An asparagine on a strand of the target, a HicB family protein from Bacillota, was where the starting nanobody's framework, CDR2 and CDR3 all met. Every structure and outcome here was computed rather than measured, so real binding may differ.

Target sequence: MMKLFYPAVFEKEEDGRYFVYFPDIEGCNTQGDTIDQAYEMAFDALGLVLSHYKDNNIEIPTPSEPKSIELSDNQVAVIVQFDMLEYQKKYESKAVKKTLTIPSWLNELAIEQNINFSQVLQDALMNKVNM

Starting nanobody: QVQLQESGGGLVQPGGSLRLSCAASGFTFPTAAMSWVRQAPGEGREWVSTIFATPGGSYYADSVKGRFTIARDNVKNTLYLLMDSLKSDDTAVYYCARFPSGKSPRSYWGQGTQVTVSS

Here is the predicted structure of the unmutated complex.
């Protein structure tokens, strides 16, 4: 639902670095010095580009099947996850204040039990948005 | 036939500026995402920047962020790279590129333009 899996093409360069592009996401390019770094860069690039799509109401492309992608001898397909909610939590974690009303009896009980109102609300909201 | 032709390269002193251009033809340029990629002798390609077809949509490699600006002119079908505060590490052949997508299954590259930043 909030998770999509896109094939990325990792192309090994003459100097051993990896150039990366996503066949389904035009212009989503990056690179890495090692395959591990290239994956990290690809994950970040995918998140940035697809977040831009969402911010501008651009339809998120449907991922291709990995085996439908033609590869040359110096290329490999690597599956990269996009999770919009995890991306937002990483980069948009600014707390906001909300003023709410609850029954006084409930407020008194929660205070007596040292309940963290913000944490309870956050957990409940996460459940409601289908985390 | 898709054609991409870069121009505007040259020799510049450190701290100097250049503007690269890429004339595009053979495809619907206004709806395409376009990229700049550079390559120094004996090294692999280094992605520099990408601009989307939508206004305000561009992003940059960390090595050039704050110094380079990618722009496009959809009336002239021309891609630009405005390079400021140039360093010796920016010496490379700069390519205008369009990478594969569902609408364009193969990559297209220009012939490149040489940028040399002398120390």
């Amino acid at each position: 639902m909030m998770k999509l899996f896109y094939p990325a093409v990792f192309e090994k360069e003459e100097d051993g670095r990896y150039f990366v592009y996503f066949p389904d996401i035009e212009g989503c390019n990056t690179q890495g010095d090692t395959i591990d770094q290239a994956y990290e860069m690809a994950f970040d690039a995918l998140g940035l580009v697809l977040s831009h799509y969402k911010d501008n109401n651009i339809e998120i492309p449907t991922p291709s099947e990995p085996k439908s992608i033609e590869l040359s001898d110096n290329q490999v397909a690597v599956i990269v996850q996009f999770d919009m909610l995890e991306y937002q939590k990483k980069y948009e974690s600014k707390a906001v204040k909300k003023t709410l009303t609850i029954p006084s009896w409930l407020n008194e009980l929660a205070i007596e039990q040292n309940i963290n109102f913000s944490q309870v609300l956050q957990d409940a909201l996460m459940n409601k948005v289908n985390m | 036939q898709v054609q991409l032709q870069e121009s505007g390269g040259g020799l510049v002193q450190p701290g100097g500026s250049l503007r690269l251009s890429c004339a595009a033809s053979g495809f619907t340029f206004p709806t395409a995402a376009m990229s700049w990629v550079r390559q120094a002798p004996g090294e692999g390609r280094e992605w520099v920047s990408t601009i989307f077809a939508t206004p305000g949509g561009s992003y940059y490699a960390d090595s050039v962020k704050g110094r380079f600006t990618i722009a496009r002119d959809n009336v002239k079908n021309t891609l630009y790279l405005l390079m400021d505060s140039l360093k010796s590490d920016d010496t490379a052949v700069y390519y205008c590129a369009r990478f594969p997508s569902g609408k364009s299954p193969r990559s297209y590259w220009g012939q490149g333009t040489q940028v040399t930043v002398s120390s």

Numbering is sequential along each chain and follows no antibody scheme. That asparagine, Asn29, belonged to a site that also included the target's strand residues Phe19 and Tyr21, a loop carrying Glu26 and Gly27, and a helix bearing Val49 and His52.

In round 1, the A33Y/F52T variant was a weaker predicted binder than the starting design. Ala33 in CDR1 had rested against the target's Glu26 and hydrogen-bonded to it through the backbone, while Phe52 in CDR2 had covered the target's Val49 and His52. The variant could not be placed reliably, and neither swap could be blamed alone.

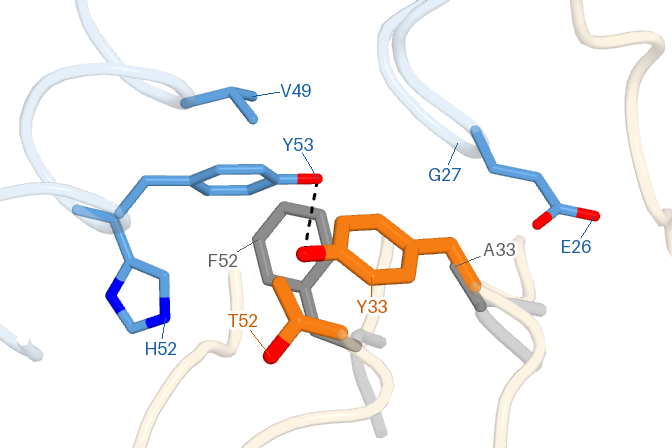
A33Y and F52T near the target's Glu26, Val49 and His52, with old side chains gray, new ones orange and target residues blue. Each close-up shows one of several predicted models, with close polar atoms joined by dashes; the text follows the consensus of the predictions, so the two can differ.

With F52Y in round 2, modelled binding appeared diminished. Tyrosine adds only a hydroxyl to the ring that had met the target's Val49 and His52. That extra length or polarity may have suited the spot poorly, though no dependable pose emerged to check this.

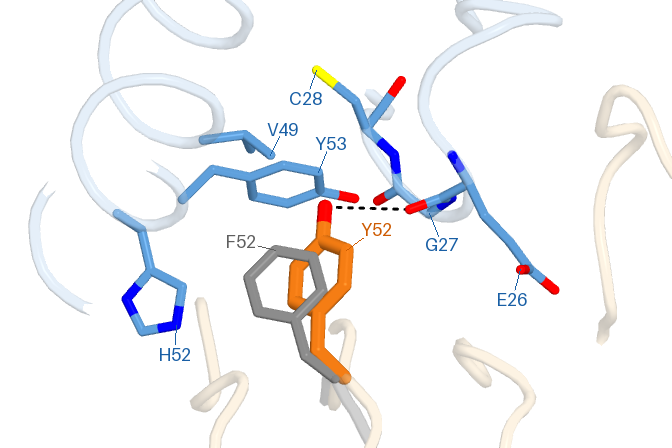
F52Y beside the target's Gly27, Val49 and His52.

Predicted binding by the T50Y variant of round 3 trailed that of the running best. Thr50 in CDR2 had sat against the target's Gly27, hydrogen-bonding to its backbone and to Asn29. The new pose was uncertain, but an aromatic ring was probably too large so near the target's main chain.

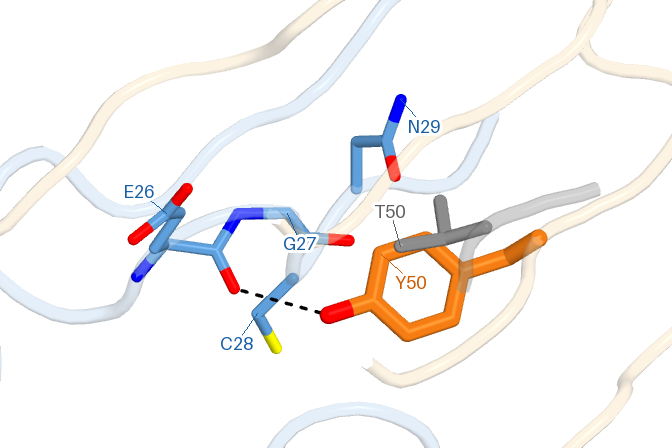
T50Y with the target's Gly27, Cys28 and Asn29.

In round 4, the binder with S35H was predicted to underperform the running best by a wide margin. Ser35 in CDR1 had hydrogen-bonded to the target's Asn29. Histidine can form such bonds too, but it plausibly lacked room here, and the variant found no convincing placement.

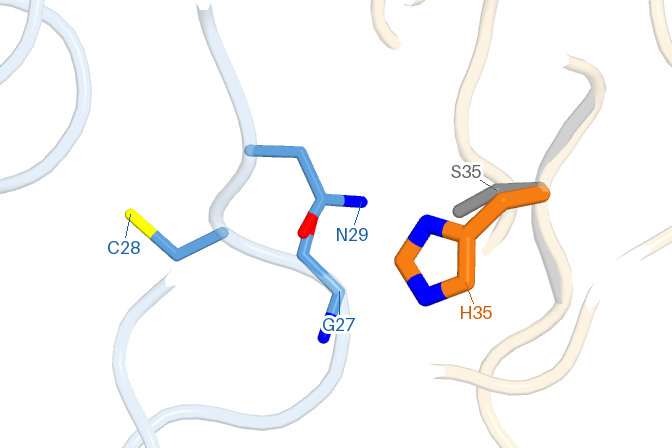
S35H laid onto the earlier pose, by the target's Gly27, Cys28 and Asn29.

Introduced in round 5, S101A improved the computed affinity and became part of the running best. This CDR3 residue traded contact with the target's Glu26 for Asp24, while the binder's Glu46 came away from the target's Gln31. The serine had shown no hydrogen bond to the target, so its hydroxyl may have been dispensable.

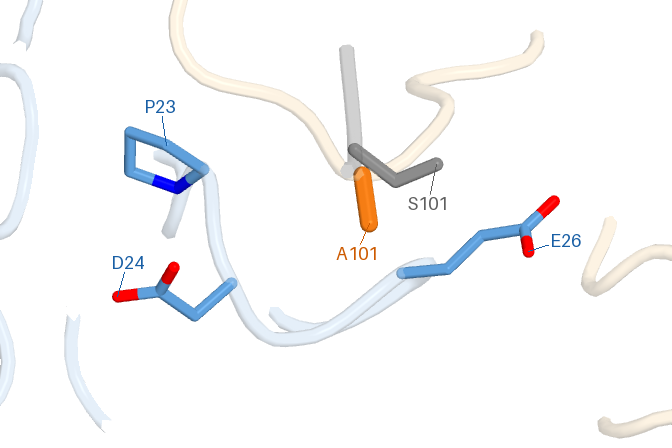
S101A next to the target's Pro23, Asp24 and Glu26.

The Y59D variant of round 6, set against the new running best, was a far weaker predicted binder. Tyr59 in CDR2 had hydrogen-bonded to the target's backbone at Gly27 and Asn29 while leaning on Leu48 and Val49. No reliable pose remained, and a short, charged aspartate could probably supply neither the reach nor the nonpolar surface.

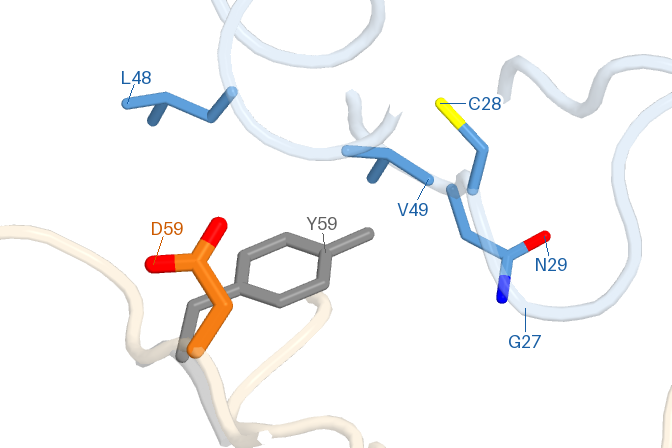
Y59D among the target's Gly27, Asn29, Leu48 and Val49.

In the presence of G102Y, in round 7, computed binding appeared reduced. Gly102 in CDR3 had shared a main-chain hydrogen bond with the target's Pro23. Such a close approach may depend on glycine's small size or flexibility, although the variant's structure was too uncertain to say.

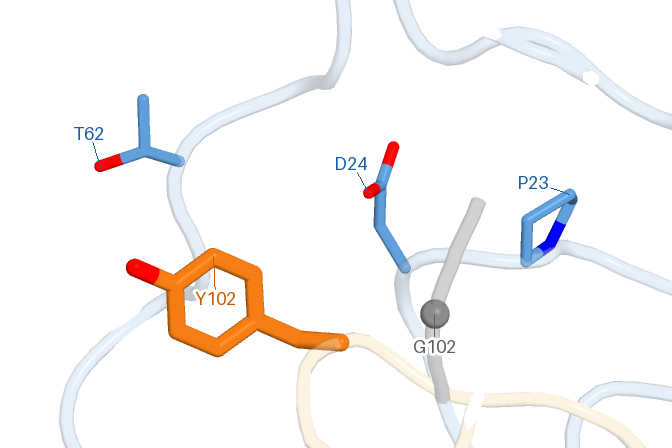
G102Y near the target's Pro23, Asp24 and Thr62.

Predicted binding by the G56T/S104Y variant in round 8 fell behind that of the running best. Gly56 in CDR2 had grazed the target's His52, and Ser104 in CDR3 had hydrogen-bonded to its Glu70. Neither replacement held a consistent contact, although the binder's Trp47 and Pro55 gained packing. The lost hydrogen bond is a plausible cost, but the swaps were never separated.

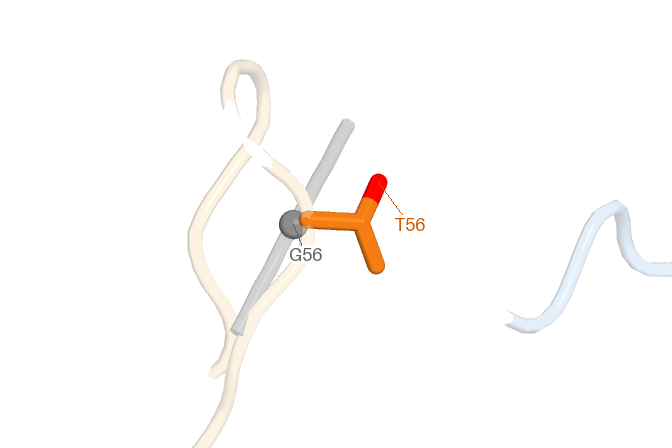
G56T with the old binder laid onto the new pose and no target residue close enough to draw.

In round 9, the binder with F99R and S107A was expected to outbind the running best, and both CDR3 swaps were kept. Phe99 had lain against the target's Phe19 and Asn29, whereas Arg99 met Tyr21. Arginine often pairs well with aromatic rings, which may apply here. Position 107 made no lasting target contact before or after.

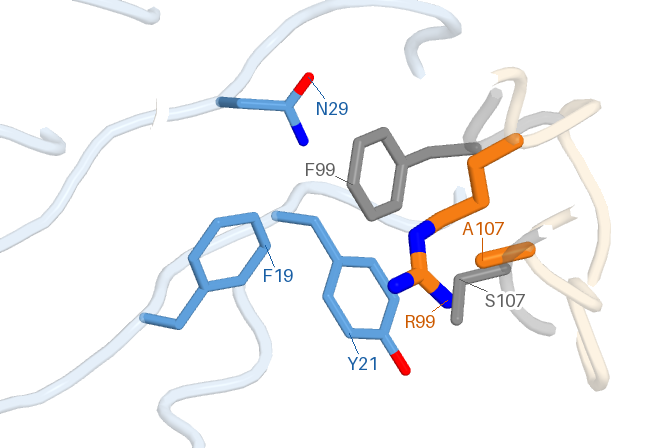
F99R and S107A, shown with the target's Phe19, Tyr21 and Asn29.

Introduced in round 10, the reversal R99F compromised predicted affinity. Phenylalanine returned to the target's Phe19 and Asn29, while the binder's Arg45, Phe52 and Thr54 lost interactions with the target's Glu13, Gly27 and Asn56, respectively. Because Ala107 stayed, this comparison isolated a modelled benefit from the arginine.

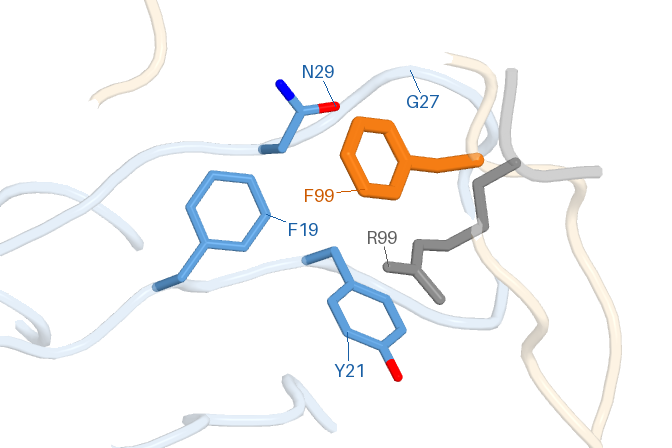
R99F beside the target's Phe19, Tyr21 and Asn29.

Round 11's T54I variant was a much weaker modelled binder than the running best. Thr54 in CDR2 had hydrogen-bonded to the target's His52 and touched Asn56 and Ile58. With isoleucine, the nanobody docked differently, and residue 54 met the target's Val49 and the backbone of Gly27 and Asn29. Threonine may have helped fix the original orientation.

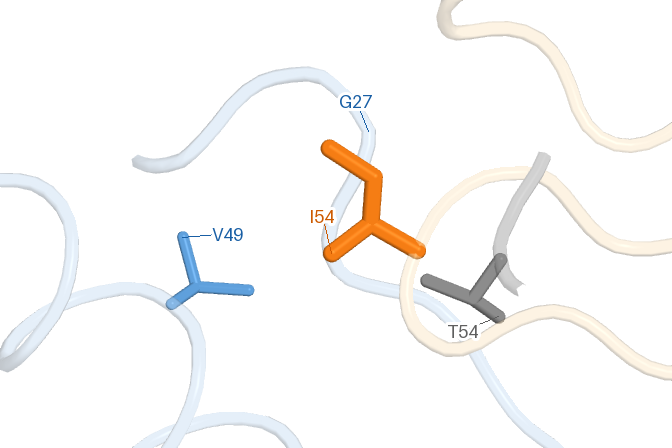
T54I by the target's Gly27 and Val49, with the old binder laid onto the new pose.

With A32K and P55T in round 12, predicted binding appeared diminished. Position 32 in CDR1 only brushed the target's Glu26 either way. In CDR2, Thr55 engaged the target's His52 and Asn56 more closely than proline had and hydrogen-bonded to His52. However, the binder's Thr54 lost its own bond to that histidine and Ala33 its bond to Glu26, so new contacts may have come at the expense of better ones.

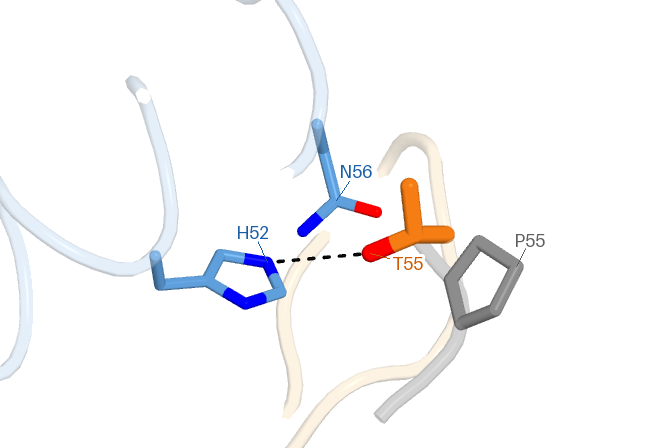
P55T next to the target's His52 and Asn56.

Computed binding by the R99I variant in round 13 trailed that of the running best. Isoleucine kept contact with the target's Tyr21 and added Phe19, but framework residues Gly44 and Arg45 lost backbone hydrogen bonds to the target's Arg17 and Glu13. As with phenylalanine, hydrophobic packing apparently could not replace what arginine offered.

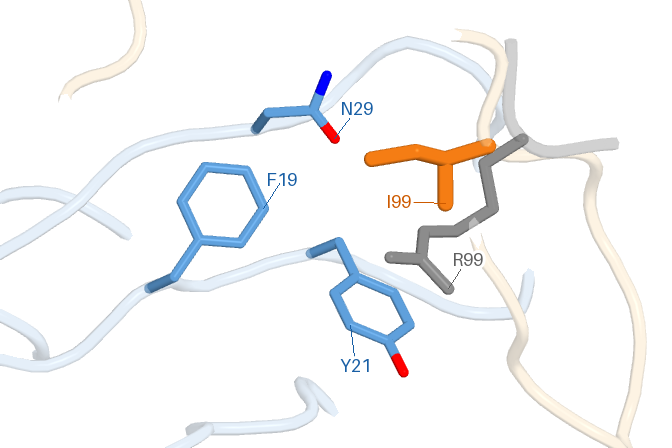
R99I with the target's Phe19, Tyr21 and Asn29.

In round 14, the binder with F52L was predicted to outbind the running best, and it took over that role. Leucine kept the ring's contacts with the target's Gly27, Val49 and His52. The binder's Arg45 gained a backbone hydrogen bond to the target's Gln31, while Thr50 lost its bond to Gly27 and Ala101 eased off Asp24. Given the tyrosine result, a more compact hydrophobic side chain may simply have fitted better.

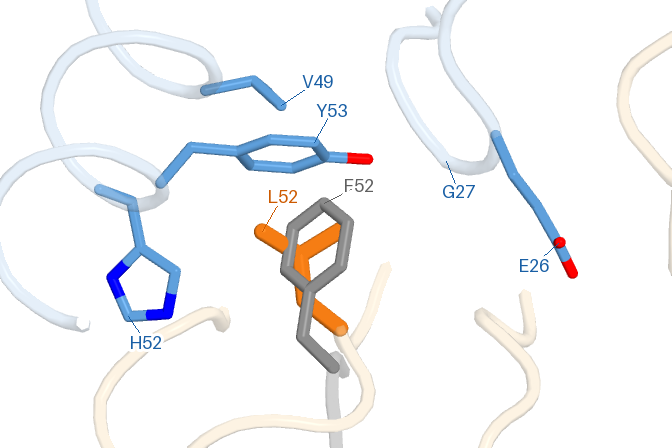
F52L beside the target's Gly27, Val49 and His52.

Introduced together in round 15, G56H and A101N severely compromised the expected affinity. His56 found no stable partner, while Asn101 hydrogen-bonded to the backbone of the target's Gly27, in a loop that alanine had only skimmed. The pose shifted, and the binder's Val37, Trp47 and Leu52 each lost some packing. Either swap could have been responsible.

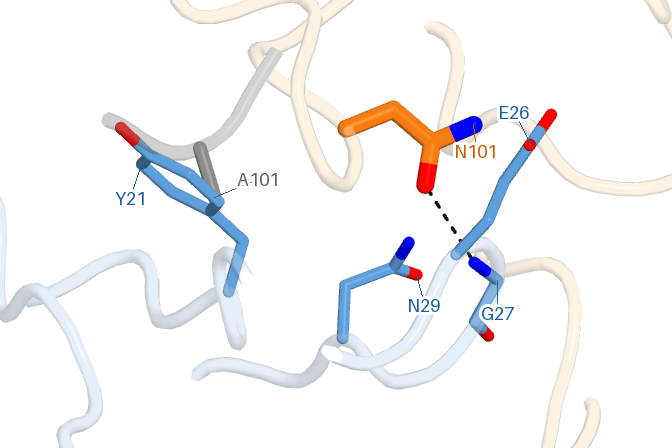
A101N near the target's Glu26, Gly27 and Asn29, with the old binder laid onto the new pose.

The T54S/P55Q variant of round 16 was a far weaker predicted binder than the running best. Of threonine's target partners, Ser54 kept only Ile58, losing the His52 hydrogen bond despite having a hydroxyl. Gln55 settled against the target's Asn56, which proline had hardly reached. Threonine's methyl group may help aim its hydroxyl, though the paired swap leaves that unproven.

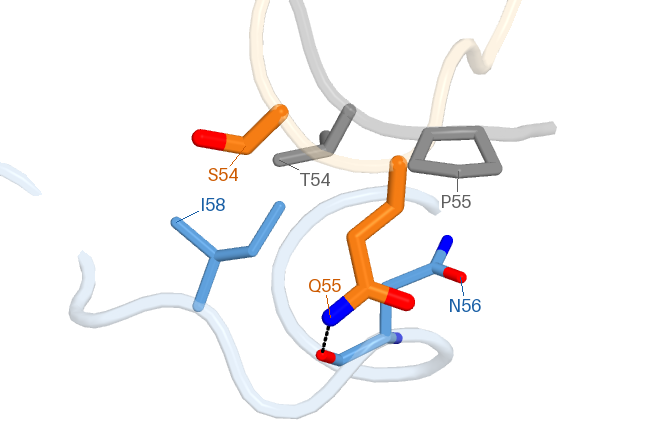
T54S and P55Q by the target's Asn56 and Ile58, with the old binder laid onto the new pose.

The best design overall came from round 14 and carried F52L, F99R, S101A and S107A. It was predicted to bind far better than the starting nanobody, with a confidently modelled interface.

Final sequence: QVQLQESGGGLVQPGGSLRLSCAASGFTFPTAAMSWVRQAPGEGREWVSTILATPGGSYYADSVKGRFTIARDNVKNTLYLLMDSLKSDDTAVYYCARRPAGKSPRAYWGQGTQVTVSS

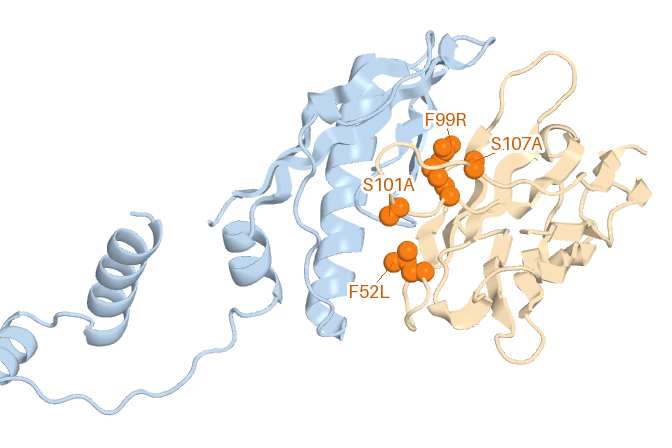
The final complex, with the target pale blue, the binder pale orange and side chains that differ from the start as orange spheres.

For this target, the predictions favored small polar residues at binder positions 35 and 50 to hydrogen-bond with the target's Asn29, and Tyr59 to bridge that region and the helix. Against the helix itself, they preferred the binder's Leu52 over aromatic rings, with Thr54 bonding to the target's His52. In CDR3 they favored Arg99 against the target's Tyr21, and little bulk at 101 and 102 beside the acidic loop. The best model also retained Ser104's hydrogen bond to the target's Glu70, Trp47's packing along its strands, and salt bridges from Arg45 and Arg98 to its glutamates. The predictions argued against bulky residues near the target's backbone, aspartate at 59, hydrophobic replacements for Arg99, and swaps that gained a local contact while disturbing established ones.